# Designing a nanobody against a cytochrome c domain

Our target was a cytochrome c domain-containing protein from Alphaproteobacteria.

Target sequence, possibly one domain of the protein: MLAIAGSAQAQDCAPQAFAPCQACHALTPDAGTRPGPQLAGVVGRPVAGDPGFDYSPALRTARDRGDVWTRDRLDTFLSDPEAMYPGLWMGSPPIRDANLRSALLCVLERGR

Starting nanobody, numbered sequentially along the chain: EVQLVESGGGLVQAGGSLRLSCVASGIITDRNVYAWYRQPPGNERDWVATIKKDIISYADSVKGRFTVSRDNAKNTLYLQMNSLEPEDTATYYCWDLRRFIWGQGTLVTVSS

Modelled complex:
Amino acid sequence: MLAIAGSAQAQDCAPQAFAPCQACHALTPDAGTRPGPQLAGVVGRPVAGDPGFDYSPALRTARDRGDVWTRDRLDTFLSDPEAMYPGLWMGSPPIRDANLRSALLCVLERGR
Amino acid sequence: EVQLVESGGGLVQAGGSLRLSCVASGIITDRNVYAWYRQPPGNERDWVATIKKDIISYADSVKGRFTVSRDNAKNTLYLQMNSLEPEDTATYYCWDLRRFIWGQGTLVTVSS
């Protein structure tokens, strides 16, 4: 079973698509602090779901209405974060390339 | 127009030190995220360190050897690299999250 765990980490995704996101986000529990929350298992979790993280007011409002990070919500978010959540503190530019968004979503769905 | 210009690279012996600079033509702000990445010859660009306001994070491979800092009055980010190893040989880039721009890079070569 050890070989299966080792080989699952990068098999079906382009993990380098996540490289620019690493400046702010870890995909695993992080020993250090980063500007953004860790994203392991983010697909299916509540928006702004880490009570210890200081989210933007727009994201806290989404949490309060029960929004969940679905694949589709993440795709829309990555395509234009400011349009989806005006005033968002995460200042990432829109990712207009659908292939790049698909590669990122693959990484986020795998969590690894 | 905002641009990032890295400098300070060069040839250094293993165990040596270098300080890299990244001069931004625009104002460096506390709300933005800035990072250092490096690209070893023939390899992908790897995350090195991040700075946002009071949050500073390092890749495990450089913790304890590299220190990132900034001087807002000079619009300059720094990467102090100590105890350099041949594996640190790479082109080093600074990165501005909000503007999604990279500098041109500065080459660091660490010889045995």

Every structure and every change in binding described here was predicted by computation, and none was measured.

## A35G

Let's begin in the nanobody's CDR1, where Ala35 just grazed the target's Ala23, and the first mutation turned it into glycine. The predicted effect was strongly negative, and the mutant had no reliable binding pose. So faint a contact hardly explains that. Perhaps the methyl group supported the nanobody's own structure, or glycine made the backbone too flexible.

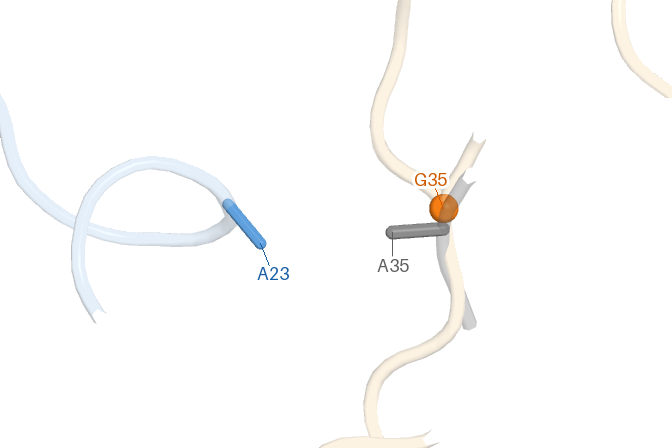
A35G beside target Ala23, with the old side chain in gray, the new one in orange and target residues in blue. In every panel, a dashed line is a polar contact in that particular model; the discussion ignores those that don't recur across predictions.

## T50E+L97Y+F100V

In the binder's CDR2, Thr50 hydrogen-bonded to the backbone of target Ala23 and lay against Ala23 and Pro35. In CDR3, Leu97 touched target Ser92, and Phe100 touched Pro93. Changing them together to glutamate, tyrosine and valine had a large negative predicted effect. No dependable complex emerged, and we could not single out a cause. The starting design remained our parent sequence, the one from which each mutant was made and against which it was judged.

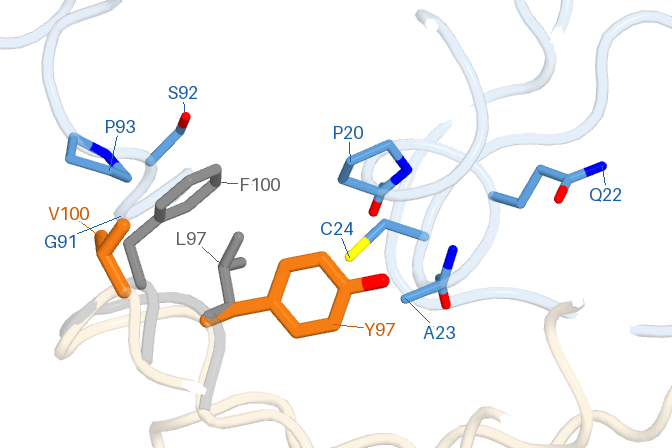
L97Y and F100V laid onto the parent's pose, near target Ala23, Gly91, Ser92 and Pro93.

## S57Y

Further along CDR2, Ser57 made a hydrogen bond to the backbone of target Thr33 and rested against Arg34. What happened with tyrosine there? The predicted effect was positive, and S57Y entered the parent sequence.

The hydrogen bond was gone, but the tyrosine lay along the target loop of Thr33, Arg34 and Pro35. Elsewhere, binder Ile55 let go of Arg34 and Pro35, and binder Val33 drew back from Cys24. A broad ring can cover a proline and the hydrocarbon stem of an arginine, which probably outweighed those losses.

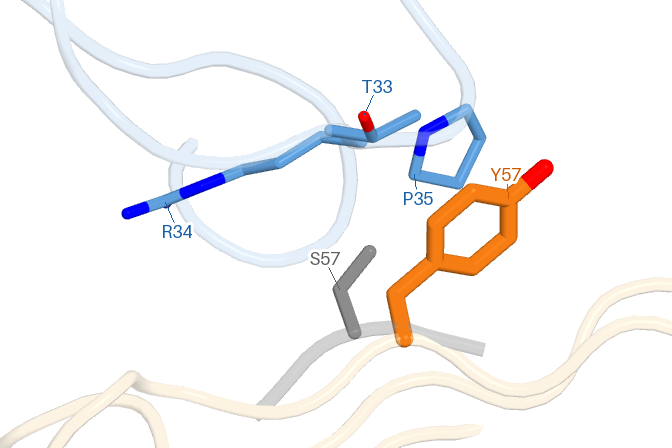
S57Y with target Thr33, Arg34 and Pro35.

## K52S

Lys52, also in CDR2, now only brushed target Pro35, and this mutant shortened it to serine. The predicted effect was essentially neutral, so the parent kept its lysine. The serine sat against Pro35, which suggested that neither the long chain nor its charge mattered much in this pose.

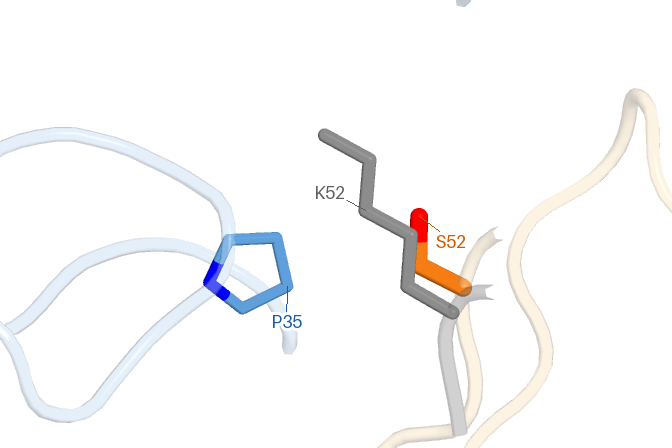
K52S next to target Pro35.

## Y57V

We returned to the binder's Tyr57, lying along target Thr33, Arg34 and Pro35, and put valine in its place. This time the predicted effect was sharply negative, with no credible pose to inspect. Valine has neither the broad surface of tyrosine nor the hydroxyl of the original serine, so it may have had no good way to hold that loop.

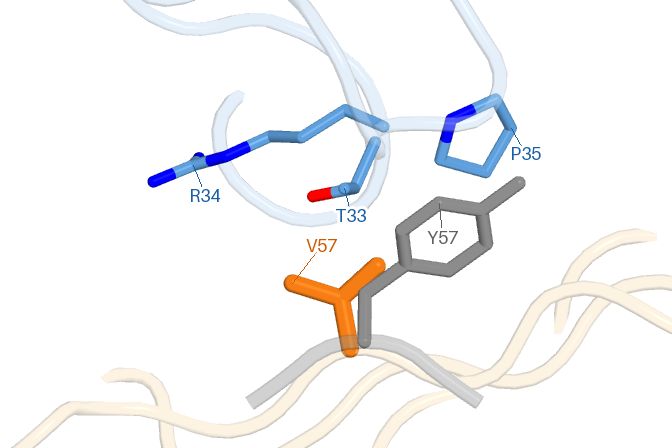
Y57V with target Thr33, Arg34 and Pro35.

## Y57M

Next, methionine replaced the same tyrosine on the target's Thr33 to Pro35 stretch. A strongly negative effect was predicted, and the mutant could not be placed with confidence. Methionine reaches further than valine, but it is flexible and has no ring or hydrogen-bond donor. Hydrophobic length alone did not seem to be enough.

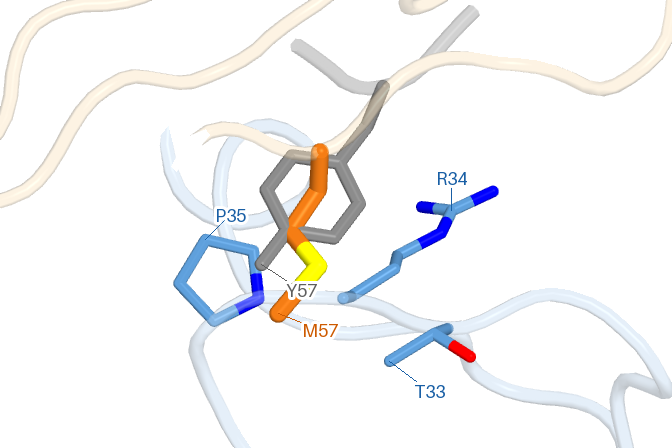
Y57M beside target Thr33, Arg34 and Pro35.

## T50N

Now consider binder Thr50 by itself, with its hydrogen bond to the target's Ala23 backbone and its contacts with Ala23 and Pro35. Asparagine here gave a markedly negative predicted effect and no trustworthy pose. Both residues are polar, but asparagine holds its donor further from the backbone. The bond may have depended on threonine's particular geometry.

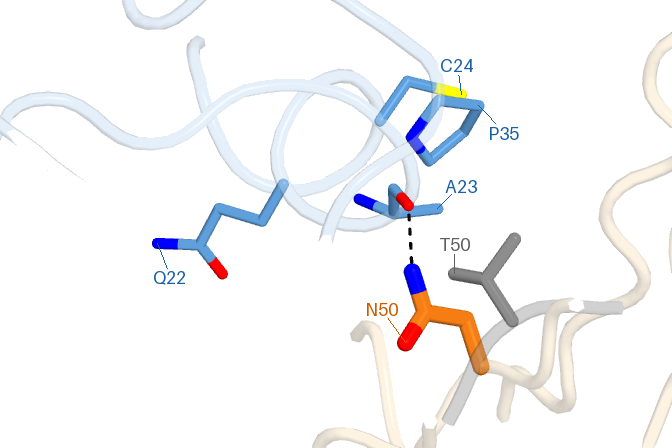
T50N among target Gln22, Ala23, Cys24 and Pro35.

## T50L

The same threonine, nestled against target Ala23 and Pro35, then became leucine. For this mutant the predicted effect was heavily negative, and the binding mode was unresolved. Leucine might look suited to an alanine and a proline, but it cannot make the side-chain hydrogen bond, and its extra bulk may have crowded the site.

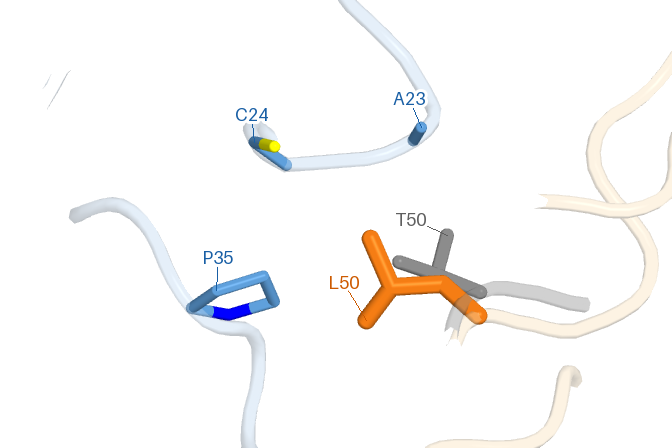
T50L with target Ala23, Cys24 and Pro35.

## T50I+Y57F+L97F

Here isoleucine replaced binder Thr50 at target Ala23 and Pro35, and phenylalanine replaced Tyr57 on the Thr33 to Pro35 loop. Another phenylalanine replaced Leu97, which in this parent touched target Gly91 and Ser92. Together they had a strongly negative predicted effect, leaving no convincing complex. Both CDR2 positions lost a hydroxyl while CDR3 gained bulk, and any of these changes could have been responsible.

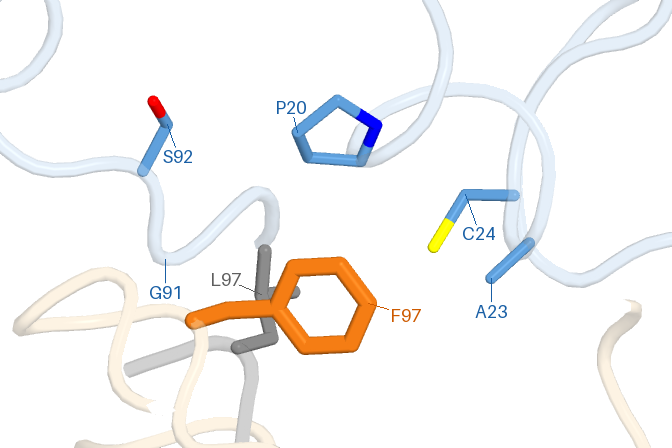
L97F near target Ala23, Cys24, Gly91 and Ser92.

## W95L

At the base of CDR3, the binder's Trp95 leaned on Pro20, in a helix of the target. With leucine in its place, the predicted effect was close to neutral, and the parent retained tryptophan.

The leucine still reached Pro20. Meanwhile binder Leu97 picked up Ala23, and Phe100 picked up Pro20 and Ile95 of the target. The neighbours seem to have made up for the smaller side chain.

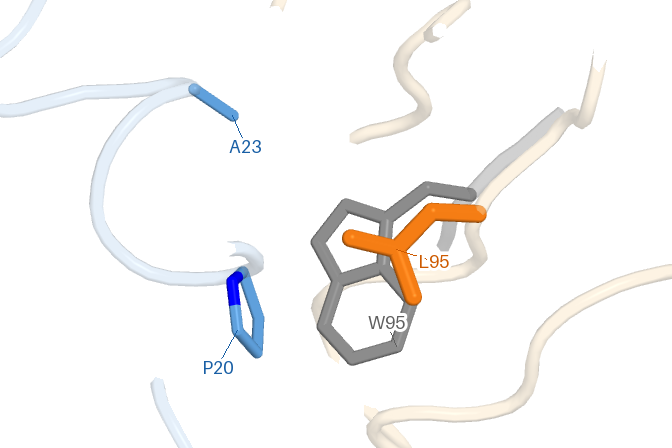
W95L with target Pro20 and Ala23.

## T50W

Back in CDR2, tryptophan took the place of Thr50, the residue bonded to target Ala23 and touching Pro35. The predicted effect was negative by a wide margin, and no pose was reliable. Tryptophan can donate a hydrogen bond, but its large, rigid ring was probably a poor fit for the space that threonine filled.

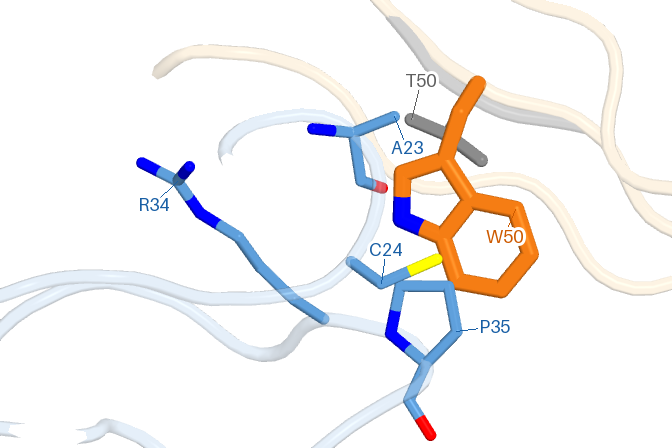
T50W laid onto the parent's pose, with target Ala23, Cys24, Arg34 and Pro35.

## Y57L+L97Y+R98Y

This mutant put leucine at binder Tyr57, which covered target Thr33 to Pro35. It also put tyrosines at Leu97, against target Gly91 and Ser92, and at Arg98, which only skimmed Gly91 and Pro93. The combination's predicted effect was strongly negative, without a dependable pose. Losing the ring at 57 would fit the valine and methionine results, though the new rings in CDR3 could also have contributed.

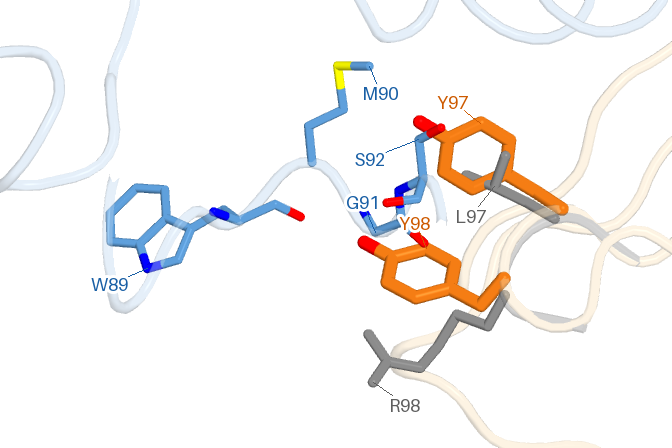
L97Y and R98Y laid onto the parent's pose, beside target Trp89, Met90, Gly91 and Ser92.

## F100W

Binder Phe100, in CDR3, rested on target Pro93, and the mutation enlarged it to tryptophan. Here the predicted effect was positive, so the parent sequence now carried S57Y+F100W.

The tryptophan kept Pro93 and also reached Pro20 and Ile95, bridging a target helix and a target loop. Prolines and isoleucine offer the kind of nonpolar surface that suits an aromatic face, and the larger ring probably buried more of it.

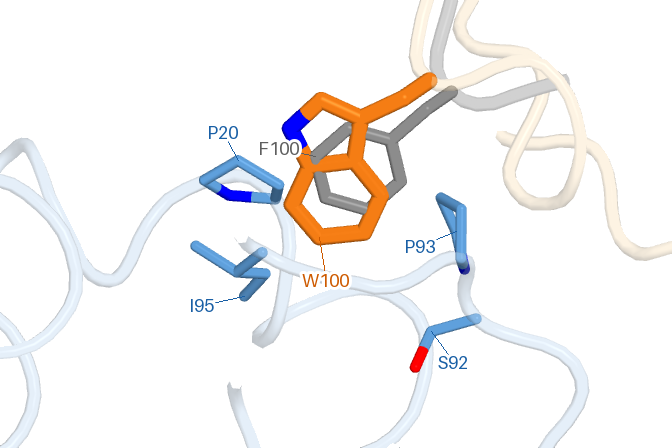
F100W with target Pro20, Ser92, Pro93 and Ile95.

## Y57L

In the new parent, Tyr57 still lay on target Thr33, Arg34 and Pro35, and now leucine was the only change. Its predicted effect was severely negative, and the complex could not be modelled with confidence. Like valine and methionine, leucine lacks both a ring and a polar group, and this position seemed to need at least one of the two.

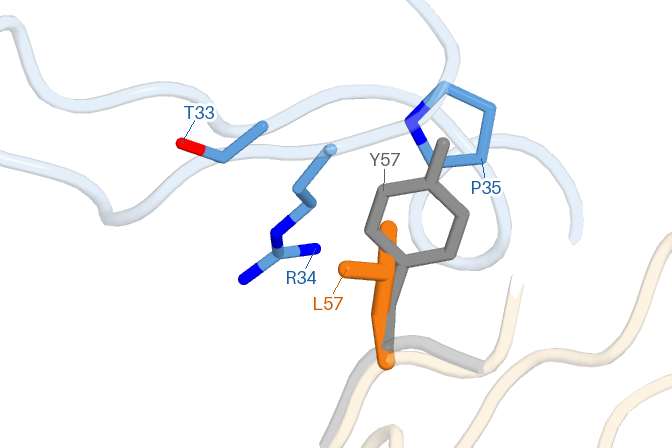
Y57L with target Thr33, Arg34 and Pro35.

## V33G+Y57L+R98T

Leucine again replaced binder Tyr57 on that loop, this time with two companions. Val33 in CDR1, in light contact with target Cys24, became glycine, and Arg98, at the edge of target Gly91 and Pro93, became threonine. A large negative effect was predicted, with no settled pose. Y57L alone had done as much, so we learned little about the other mutations except that they did not rescue it.

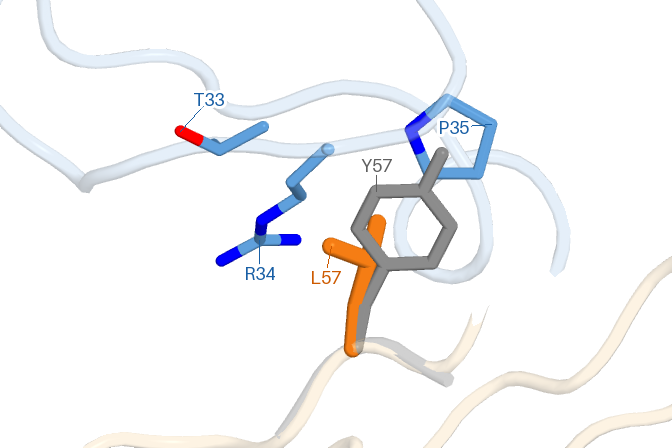
Y57L laid onto the parent's pose, beside target Thr33, Arg34 and Pro35.

## T50R+Y57W+L97E

Binder Thr50, still hydrogen-bonded to the backbone of target Ala23, became arginine. Tyr57, along target Thr33 to Pro35, became tryptophan, and Leu97, against target Gly91 and Ser92, became glutamate. The predicted effect was positive, and all three mutations joined the parent sequence.

Notice that the nanobody shifted on the target. Arg50 lay against Pro35 and hydrogen-bonded to the backbone of Trp89, while binder Trp57 moved onto that same Trp89. Glu97 touched Gly91 and bonded to its backbone. Among the unchanged binder residues, Lys52 gained a hydrogen bond to the Leu88 backbone, Val33 met Gly91 and Trp47 met Pro35. Framework Tyr37 gave up its bonds to Ala19 and Pro20.

The gain probably came from engaging the target's Leu88 to Gly91 loop, whose backbone offered partners for long polar side chains and whose tryptophan offered an aromatic surface. Since the mutations arrived together, none could take the credit alone.

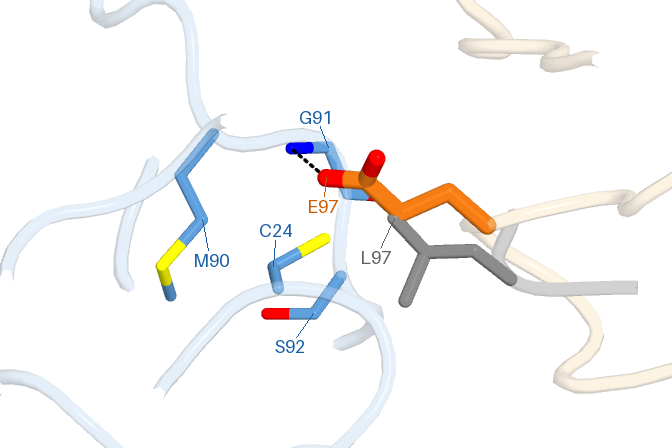
L97E with target Cys24, Met90, Gly91 and Ser92.

## W57F+E97D+R98K

Next came three chemically conservative swaps in the binder. Trp57, on target Trp89, became phenylalanine. Glu97, bonded to the Gly91 backbone, became aspartate, and Arg98, loosely touching Gly91, Pro93 and Pro94, became lysine. Their predicted effect was strongly negative, and no reliable pose remained. The shorter aspartate may have fallen short of Gly91, or the smaller ring may have covered too little of Trp89, but we could not separate the causes.

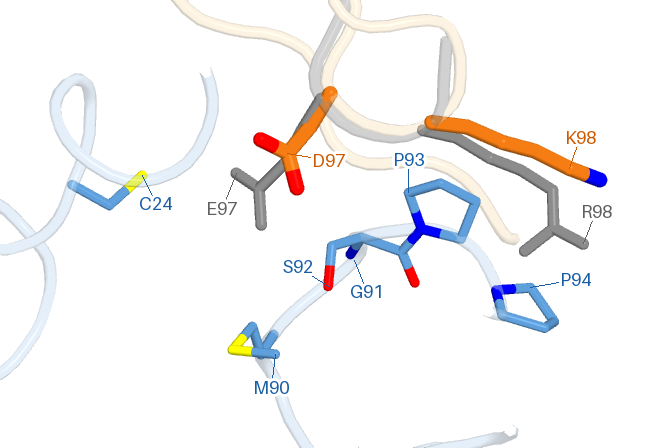
E97D and R98K laid onto the parent's pose, near target Gly91, Ser92, Pro93 and Pro94.

## R50F

Binder Arg50 ran past target Pro35 to bond with the Trp89 backbone, and this mutant replaced it with phenylalanine. The predicted effect proved deeply negative, with no credible complex. A phenyl ring could in principle sit on a proline, but it cannot supply that hydrogen bond. As with threonine in the earlier pose, a well-placed donor appeared to matter.

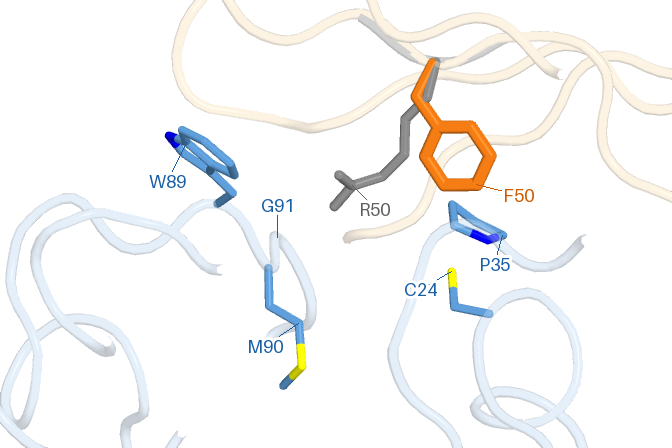
R50F laid onto the parent's pose, with target Cys24, Pro35, Trp89, Met90 and Gly91.

## E97H

Binder Glu97, touching target Gly91 and hydrogen-bonded to its backbone, became histidine. The mutation had a strongly negative predicted effect and left the pose uncertain. Histidine can form hydrogen bonds, but it is shorter, stiffer and not negatively charged, so it probably could not reproduce glutamate's hold in the shifted pose.

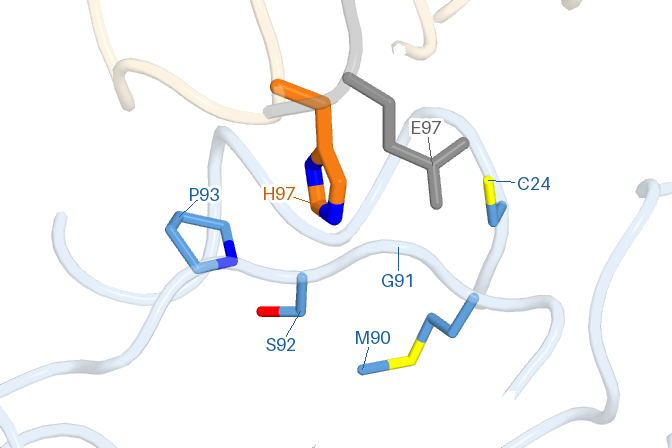
E97H beside target Met90, Gly91, Ser92 and Pro93.

## What this target wants from a binder

The best design overall differed from the start by T50R+S57W+L97E+F100W. Its predicted binding was far better than the starting nanobody's, although the modelled interface was only moderately confident.

Final sequence: EVQLVESGGGLVQAGGSLRLSCVASGIITDRNVYAWYRQPPGNERDWVARIKKDIIWYADSVKGRFTVSRDNAKNTLYLQMNSLEPEDTATYYCWDERRWIWGQGTLVTVSS

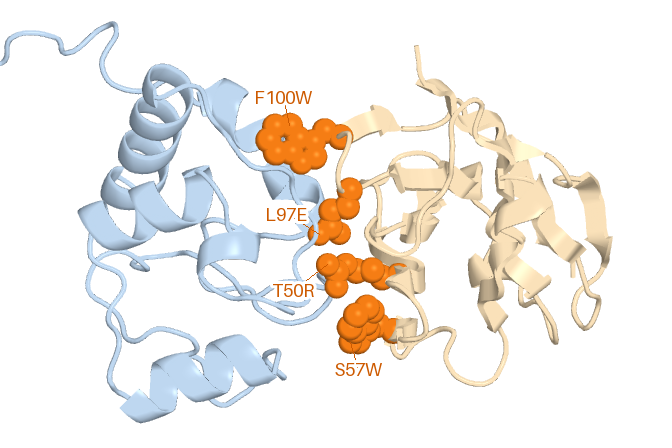
The whole final complex, with the target in pale blue, the binder in pale orange and the side chains that differ from the start as orange spheres.

So what did the predictions favor? First, they favored polar side chains able to reach the backbone of the target's Leu88 to Gly91 loop. Binder Arg50 bonded to Trp89, Lys52 to Leu88 and Glu97 to Gly91. Single mutations supported the importance of Arg50 and Glu97, whereas Lys52 was changed only in the earlier pose, where serine did about as well.

Second, they favored large aromatic rings on the target's nonpolar patches. Binder Trp100 spanned Pro20, Pro93 and Ile95, and Trp57, with Ile55, covered Trp89. Binder Trp95 sat on Pro20 and Ala23, though leucine had been tolerated there before the shift. The framework helped as well, with Trp47 on target Arg34 and Pro35, Trp102 on Ala23, and Tyr37 bonded to the Ala23 backbone.

Finally, the predictions argued against glycine at binder position 35, aliphatic side chains at 57 and histidine at 97. At position 50 they disfavored leucine, phenylalanine, tryptophan and asparagine, and the only residues that served were threonine and arginine, each bonded to the target's backbone in its own pose.